# Mutating a minibinder against HNS binding protein

The target is HNS binding protein from unclassified Studiervirinae.

Target sequence, possibly one domain of the protein: MAMTKRGRVSFDFKFVMTSEEEADFQRDLLLLSRKVLEGGASGLEKAFVEAALEGGLEAALELNLKQGIQKLIKTECTVEGLVPANVQVTV

Starting minibinder: NSKKPQKFSQEDLDELIEIVLDFLEATEDYFRKGKVEIEFAHKSVRLTIALLKDYADQAGKDDLIKALDKRLAEFEKEYEEKVAAQ

The two are predicted to dock like this:
């Protein structure tokens, strides 16, 4: 006889960048933007660049954090018997 | 010379301005050669110039801001001509 339990976890987070880290992120974003321009970027990479073009560095960072945290939870919280579902990240 | 609090060091601002100007030039070149979707290039040029103006403002480079306004106006004319030719 199998037993199933369902639960929900929510937590807040804070992400802080120094000015040097922001400049580095902008440099990386411009390199990625060049890749999109030249036709070598994936659909996901193109969407990331387009987010940056619409909402600047802040929008690109928000998307990066959302996707990164979703991936981290799916990767690190999928353990024996525990299955993350409906992973929602708001930034 | 700066009209805003500087978010980045002067060294970083100078480098960022150079890199973004290079990207702007490449985007305009690809647009003129028909190597990129015209709507992507249009959005990219508009937002890239807005970014450059923000960096230029932080760096206190008012002459660059004026040049960027003129450059945008010239690009918008090219864009409209290309749209009309479709």
């Amino acid at each position: 006889m199998a037993m199933t339990k369902r639960g929900r976890v929510s937590f807040d987070f804070k992400f802080v960048m120094t000015s040097e880290e922001e400049a580095d992120f902008q440099r990386d974003l411009l390199l990625l933007s060049r890749k999109v321009l030249e036709g070598g970027a994936s659909g996901l990479e193109k969407a990331f660049v387009e987010a940056a073009l619409e909402g600047g560095l802040e929008a690109a960072l928000e998307l990066n954090l959302k996707q990164g945290i979703q991936k981290l939870i799916k990767t690190e919280c999928t353990v024996e018997g525990l299955v993350p579902a409906n992973v929602q990240v708001t930034v | 010379n700066s009209k805003k609090p500087q978010k980045f060091s002067q060294e970083d601002l100078d480098e960022l301005i150079e890199i973004v100007l290079d990207f702007l030039e490449a985007t305009e070149d690809y647009f003129r050669k028909g190597k990129v979707e015209i709507e992507f290039a249009h959005k990219s040029v508009r937002l890239t110039i807005a970014l450059l103006k923000d960096y230029a403002d932080q760096a206190g480079k008012d002459d660059l801001i004026k040049a960027l306004d003129k450059r945008l106006a010239e690009f918008e004319k090219e864009y409209e001509e290309k749209v009309a030719a479709q």

Every structure and binding verdict here comes from prediction, and none has been measured.

## Leucine 16 to alanine

Can the binder's first helix manage with a smaller side chain here? The calculation disfavors this variant relative to the starting design, our template until something outranks it. Leu16 rests against target Gln26, and with alanine no reliable complex is predicted, suggesting that leucine's bulk helps seat the helix.

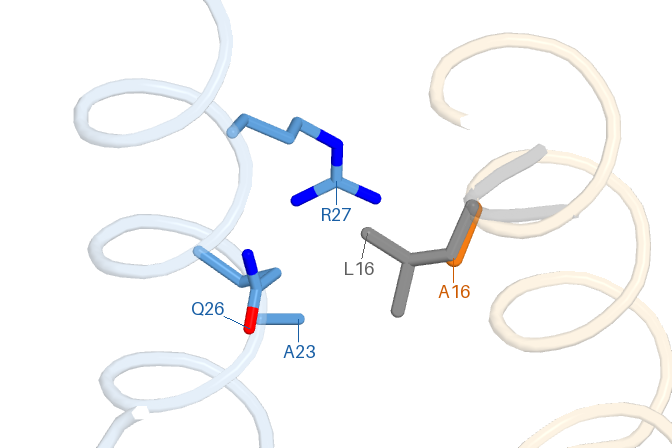
Leucine 16 to alanine, overlaid on the template's pose, with the old side chain gray, the new one orange and target Ala23, Gln26 and Arg27 blue. Only one of the repeated predictions is pictured each time, with dashes for its possible hydrogen bonds; a bond that most other predictions lack is treated as absent in the text.

## Glutamate 15 to tryptophan

What about a large ring next door? By the model, the variant is less likely to bind. Glu15 lies against target Arg27 and forms a salt bridge with it, while the mutant finds no convincing placement. This particular template may depend on that charge pair.

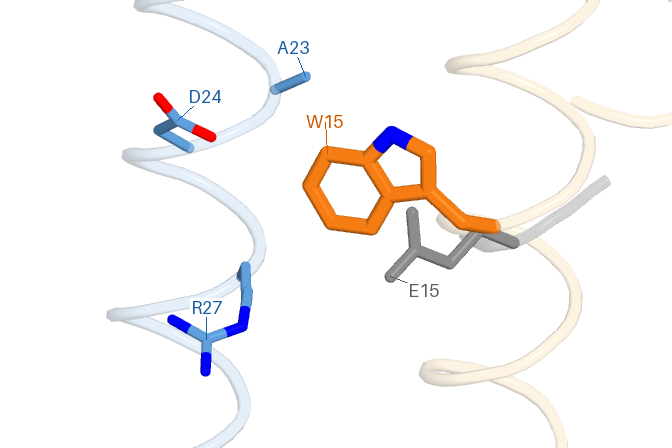
Glutamate 15 to tryptophan, beside target Ala23, Asp24 and Arg27.

## Tyrosine 30 to aspartate

Could a short acid replace an aromatic ring late in the first helix? It is strongly disfavored by the calculation. Tyr30 covers target Leu37 and Glu38, and with aspartate the docking becomes uncertain. Aspartate probably offers the leucine too little nonpolar surface, and may repel the glutamate.

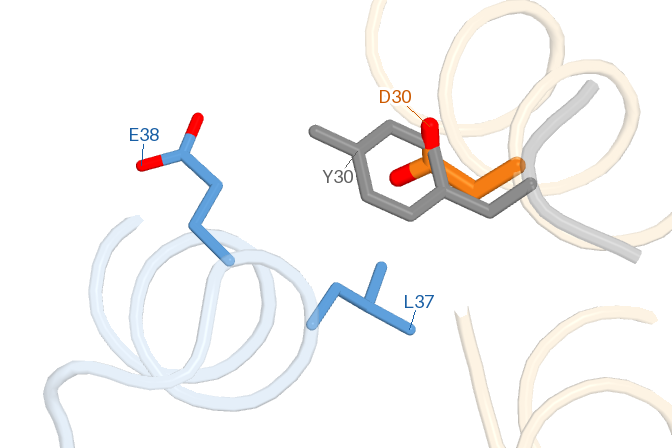
Tyrosine 30 to aspartate, with target Leu37 and Glu38.

## Aspartate 12 to threonine

How does the binder fare without this charge early in the first helix? The calculation favors the mutation, and Thr12 enters the template. A salt bridge to target Arg27 gives way to a hydrogen bond with target Glu20. A neutral hydrogen-bond donor plausibly suits that acidic neighbor better than another acid does.

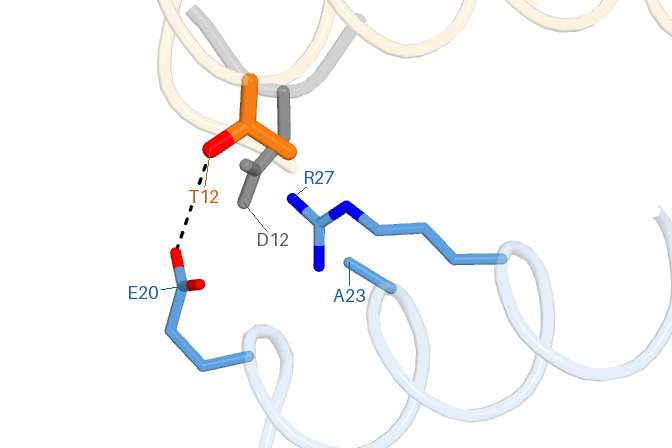
Aspartate 12 to threonine, near target Glu20, Ala23 and Arg27.

## Lysine 7 to histidine and threonine 27 to tryptophan

What happens when two rings arrive together? Binding becomes far less likely, by the model. In the binder's opening loop, Lys7 hydrogen-bonds to target Ser19 through a backbone contact and forms a salt bridge with Glu22, while helical Thr27 only grazes target Leu37. The variant has no dependable pose, and either lost charge pairing or crowding could be responsible.

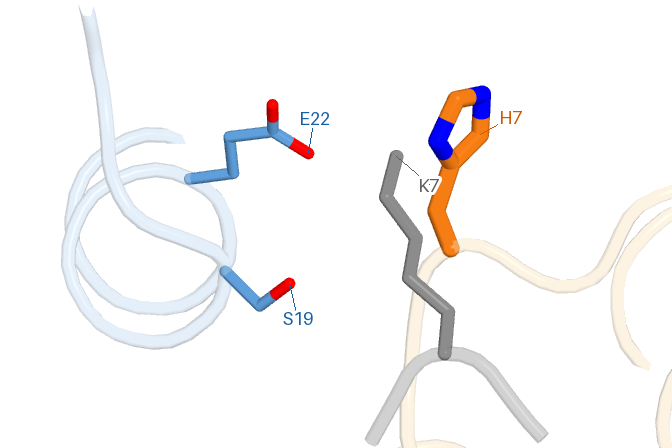
Lysine 7 to histidine, beside target Ser19 and Glu22.

## Phenylalanine 23 to methionine and lysine 43 to valine

Does one mutation in each helix help? The pair is heavily disfavored by the calculation. In the template, Phe23 nestles against target Leu30, Ser33 and Arg34, and Lys43 pairs with target Glu54. The mutant cannot be placed with confidence, and the two effects cannot be separated.

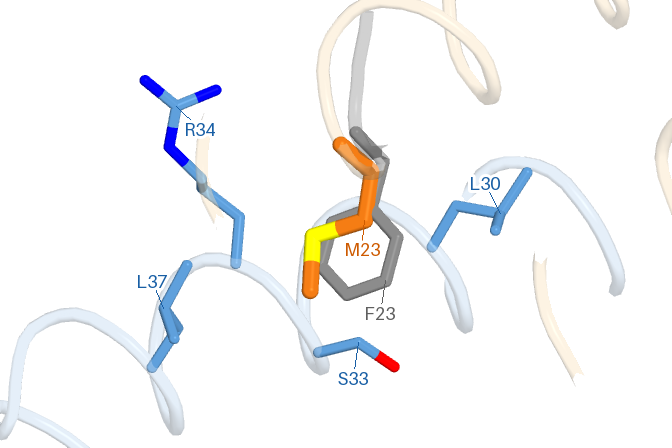
Phenylalanine 23 to methionine, among target Leu30, Ser33, Arg34 and Leu37.

## Valine 36 to phenylalanine

Would more bulk suit the loop between the binder's helices? The model rates this variant much less likely to bind. Val36 touches target Leu37, whereas the phenylalanine version yields no trustworthy complex. Both residues are hydrophobic, so size or shape is the likely problem.

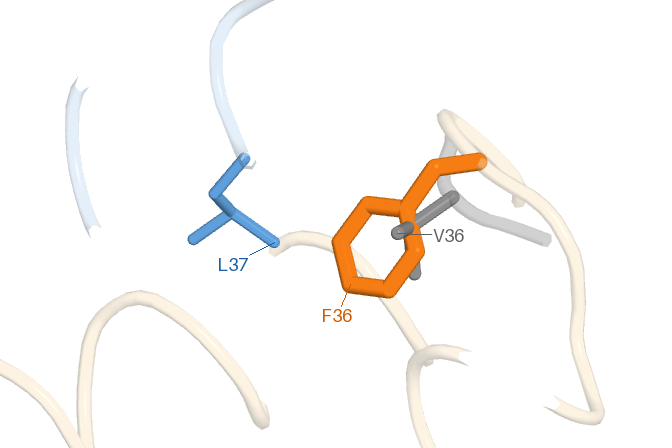
Valine 36 to phenylalanine, next to target Leu37.

## Threonine 12 to asparagine and glutamate 15 to aspartate

Do two polar swaps shift the balance? The calculation has no real preference, so the template stays. Asn12 keeps threonine's hydrogen bond to target Glu20, adds one to Arg27 and leans on Ala23. Asp15 preserves glutamate's salt bridge to target Arg27. The added contacts bring no evident gain for the pair.

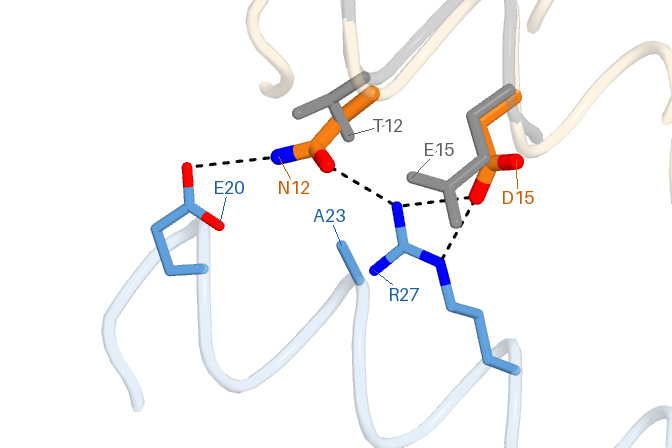
Threonine 12 to asparagine and glutamate 15 to aspartate, facing target Glu20, Ala23 and Arg27.

## Tyrosine 30 to arginine

Can a long, positive side chain stand in for tyrosine? The variant is less likely to bind, by the model. Arg30 still lies on target Leu37 and hydrogen-bonds to its backbone, and binder Thr27 now packs there too. Tyrosine's contact with target Glu38 is gone, however, and a flexible chain may cover this patch less well than a flat ring.

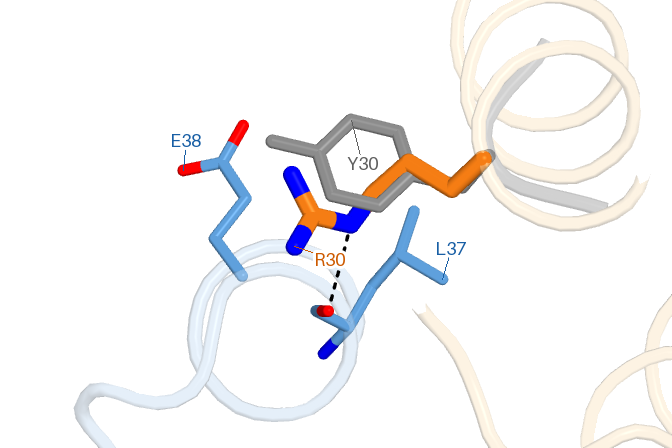
Tyrosine 30 to arginine, with target Leu37 and Glu38.

## Phenylalanine 8 to glutamate

How does the opening loop take an acid? The calculation disfavors it by a wide margin. Phe8 spreads over target Ser19, Glu22 and Ala23, and no reliable pose emerges with glutamate. Losing the ring probably costs that packing, and repulsion from target Glu22 may add to the cost.

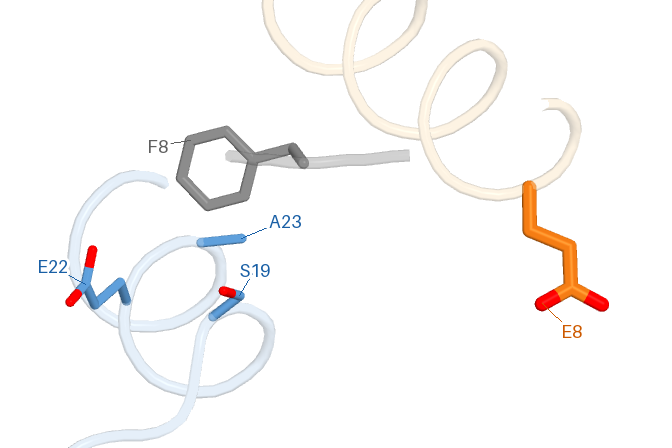
Phenylalanine 8 to glutamate, overlaid on the template's pose beside target Ser19, Glu22 and Ala23.

## Lysine 43 to aspartate

What does reversing a charge in the second helix do? It leaves the design far less likely to bind, by the model. Lys43 forms a salt bridge with target Glu54, whereas Asp43 only rests against Leu53. Trading attraction for like charges is a plausible explanation.

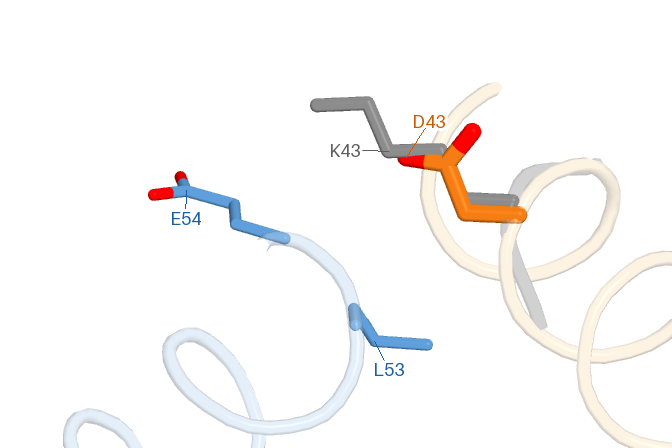
Lysine 43 to aspartate, near target Leu53 and Glu54.

## Tyrosine 30 to alanine and leucine 51 to phenylalanine

What if the first helix loses a ring and the second gains one? This combination is strongly disfavored by the calculation. Tyr30 normally covers target Leu37 and Glu38, Leu51 just brushes target Gln26, and the mutant's position is uncertain. The other Tyr30 variants cast suspicion on alanine, though Phe51 may contribute.

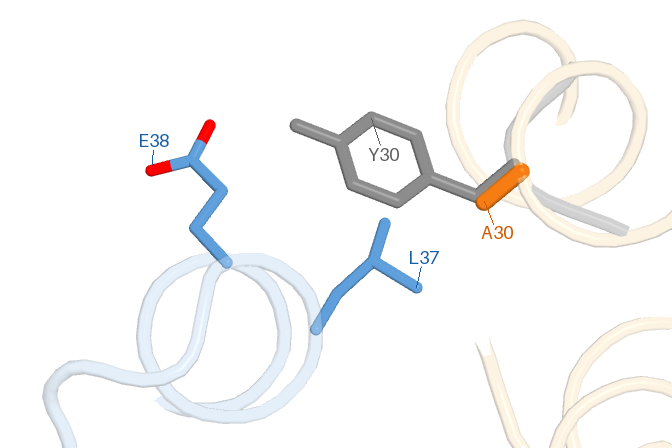
Tyrosine 30 to alanine, with target Leu37 and Glu38.

## Phenylalanine 8 to asparagine

Is a neutral, polar residue acceptable here? By the model, binding is much less likely. The ring that lies across target Ser19, Glu22 and Ala23 is gone, and no convincing complex is predicted. Since asparagine and glutamate both fare badly, lost packing seems a better explanation than charge alone.

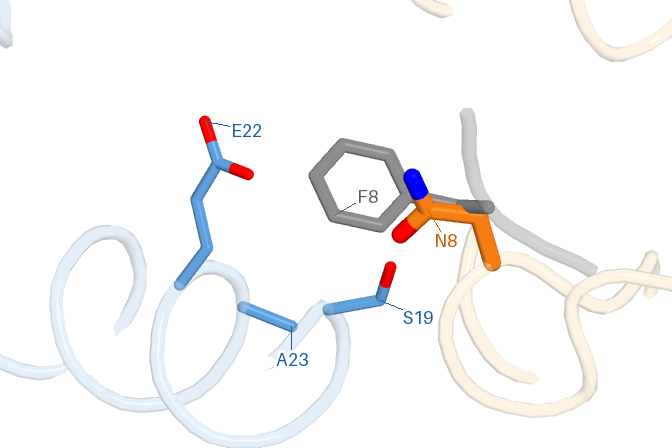
Phenylalanine 8 to asparagine, beside target Ser19, Glu22 and Ala23.

## Leucine 47 to arginine

Can a charged residue take over a hydrophobic contact on the second helix? This variant is favored by the calculation, and Arg47 joins Thr12 in the template. Like leucine, arginine presses against target Leu53, but it also hydrogen-bonds to that residue's backbone. Its long stem appears to preserve the packing while its tip adds a polar anchor.

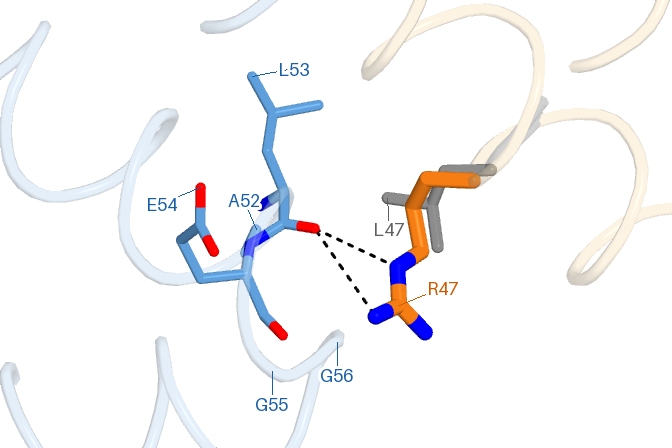
Leucine 47 to arginine, alongside target Ala52, Leu53, Glu54, Gly55 and Gly56.

## Glutamate 15 to tryptophan in the current template

How does this mutation behave with Thr12 and Arg47 present? The model finds it about as likely to bind as the template, which keeps Glu15. Trp15 gives up the salt bridge to target Arg27 but lies against both Ala23 and Arg27, perhaps compensating. Its earlier penalty seems to have depended on the rest of the binder.

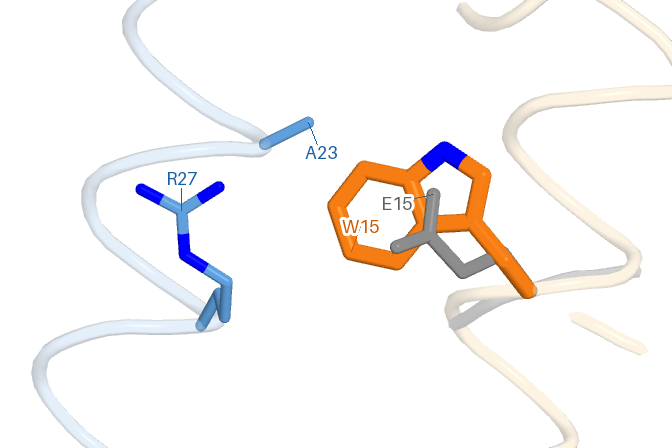
Glutamate 15 to tryptophan, with target Ala23 and Arg27.

## Aspartate 22 to glutamate and tyrosine 30 to aspartate

Does Asp30 fare differently alongside a longer acid at position 22? The calculation sharply disfavors the pair. Asp22 hardly reaches target Arg34, and Glu22 makes no consistent contact. Asp30 forms a salt bridge with that arginine, but this apparently cannot replace tyrosine's packing against target Leu37 and Glu38.

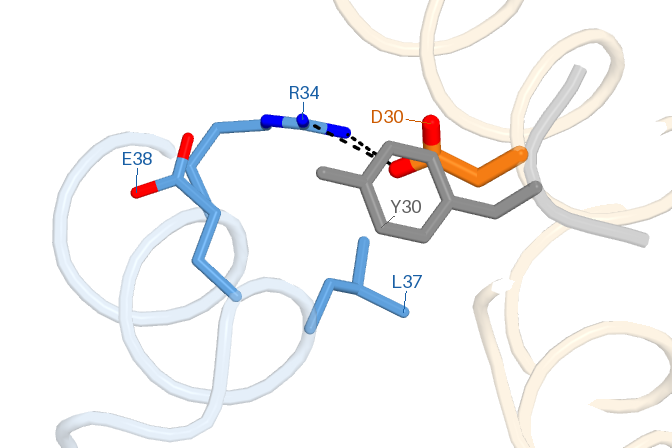
Tyrosine 30 to aspartate, near target Arg34, Leu37 and Glu38.

## Phenylalanine 23 to leucine and serine 44 to leucine

What does a new leucine in each helix do? Together they make the design more likely to bind, by the model, and both are kept. Leu23 retains phenylalanine's contacts with target Leu30, Ser33 and Arg34, while Leu44 sits against target Leu53, which serine only skimmed. Elsewhere, binder Thr27 and Leu51 settle onto target Leu37 and Gln26, respectively. The helices may fit more snugly, but neither mutation can be credited alone.

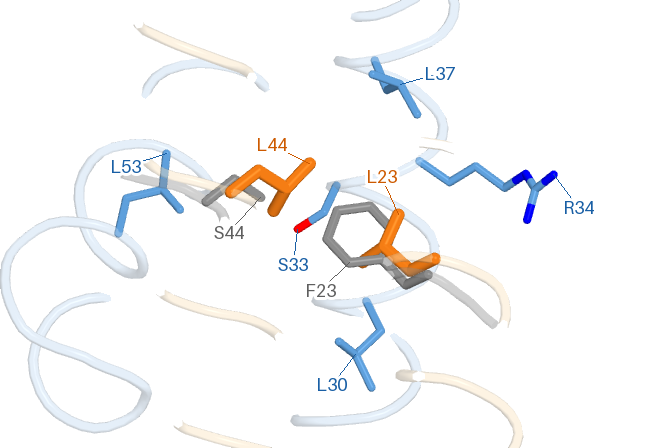
Phenylalanine 23 to leucine and serine 44 to leucine, with target Leu30, Ser33, Arg34, Leu37 and Leu53.

## The resulting design

The highest-ranked design carries aspartate 12 to threonine, phenylalanine 23 to leucine, serine 44 to leucine and leucine 47 to arginine. By the model, it is far more likely to bind than the start, and its interface is predicted with confidence.

Final sequence: NSKKPQKFSQETLDELIEIVLDLLEATEDYFRKGKVEIEFAHKLVRRTIALLKDYADQAGKDDLIKALDKRLAEFEKEYEEKVAAQ

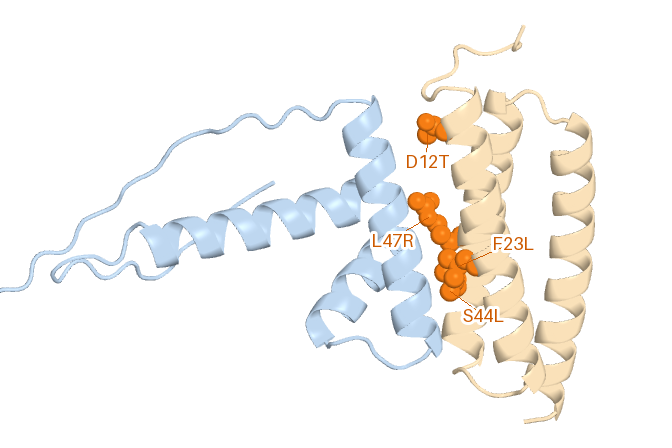
The whole final complex, with the target pale blue, the binder pale orange and side chains that differ from the start as orange spheres.

## What this target wants from a binder

The predictions favor nonpolar coverage of the target's helical leucines. Binder Ile19, Val20 and Leu23 cover target Leu30, while Thr27, Tyr30 and a compact Val36 surround target Leu37. Binder Phe40, Leu44 and the long Arg47 meet target Leu53. Aromatic rings are preferred over every replacement tried at binder positions 8 and 30.

Around that core, the modelled charges are complementary: binder Lys7 pairs with target Glu22, Lys43 with target Glu54, and Glu15 with target Arg27, though position 15 tolerates change in some templates. Binder Tyr55 hydrogen-bonds to target Gln26. A neutral polar residue is favored at position 12, even though Thr12 is not among the final design's contacts.

The predictions argue against shrinking binder Leu16, enlarging Val36, or placing acids at positions 8, 30 and 43. They also caution against giving up an aromatic contact to gain a hydrogen bond or salt bridge.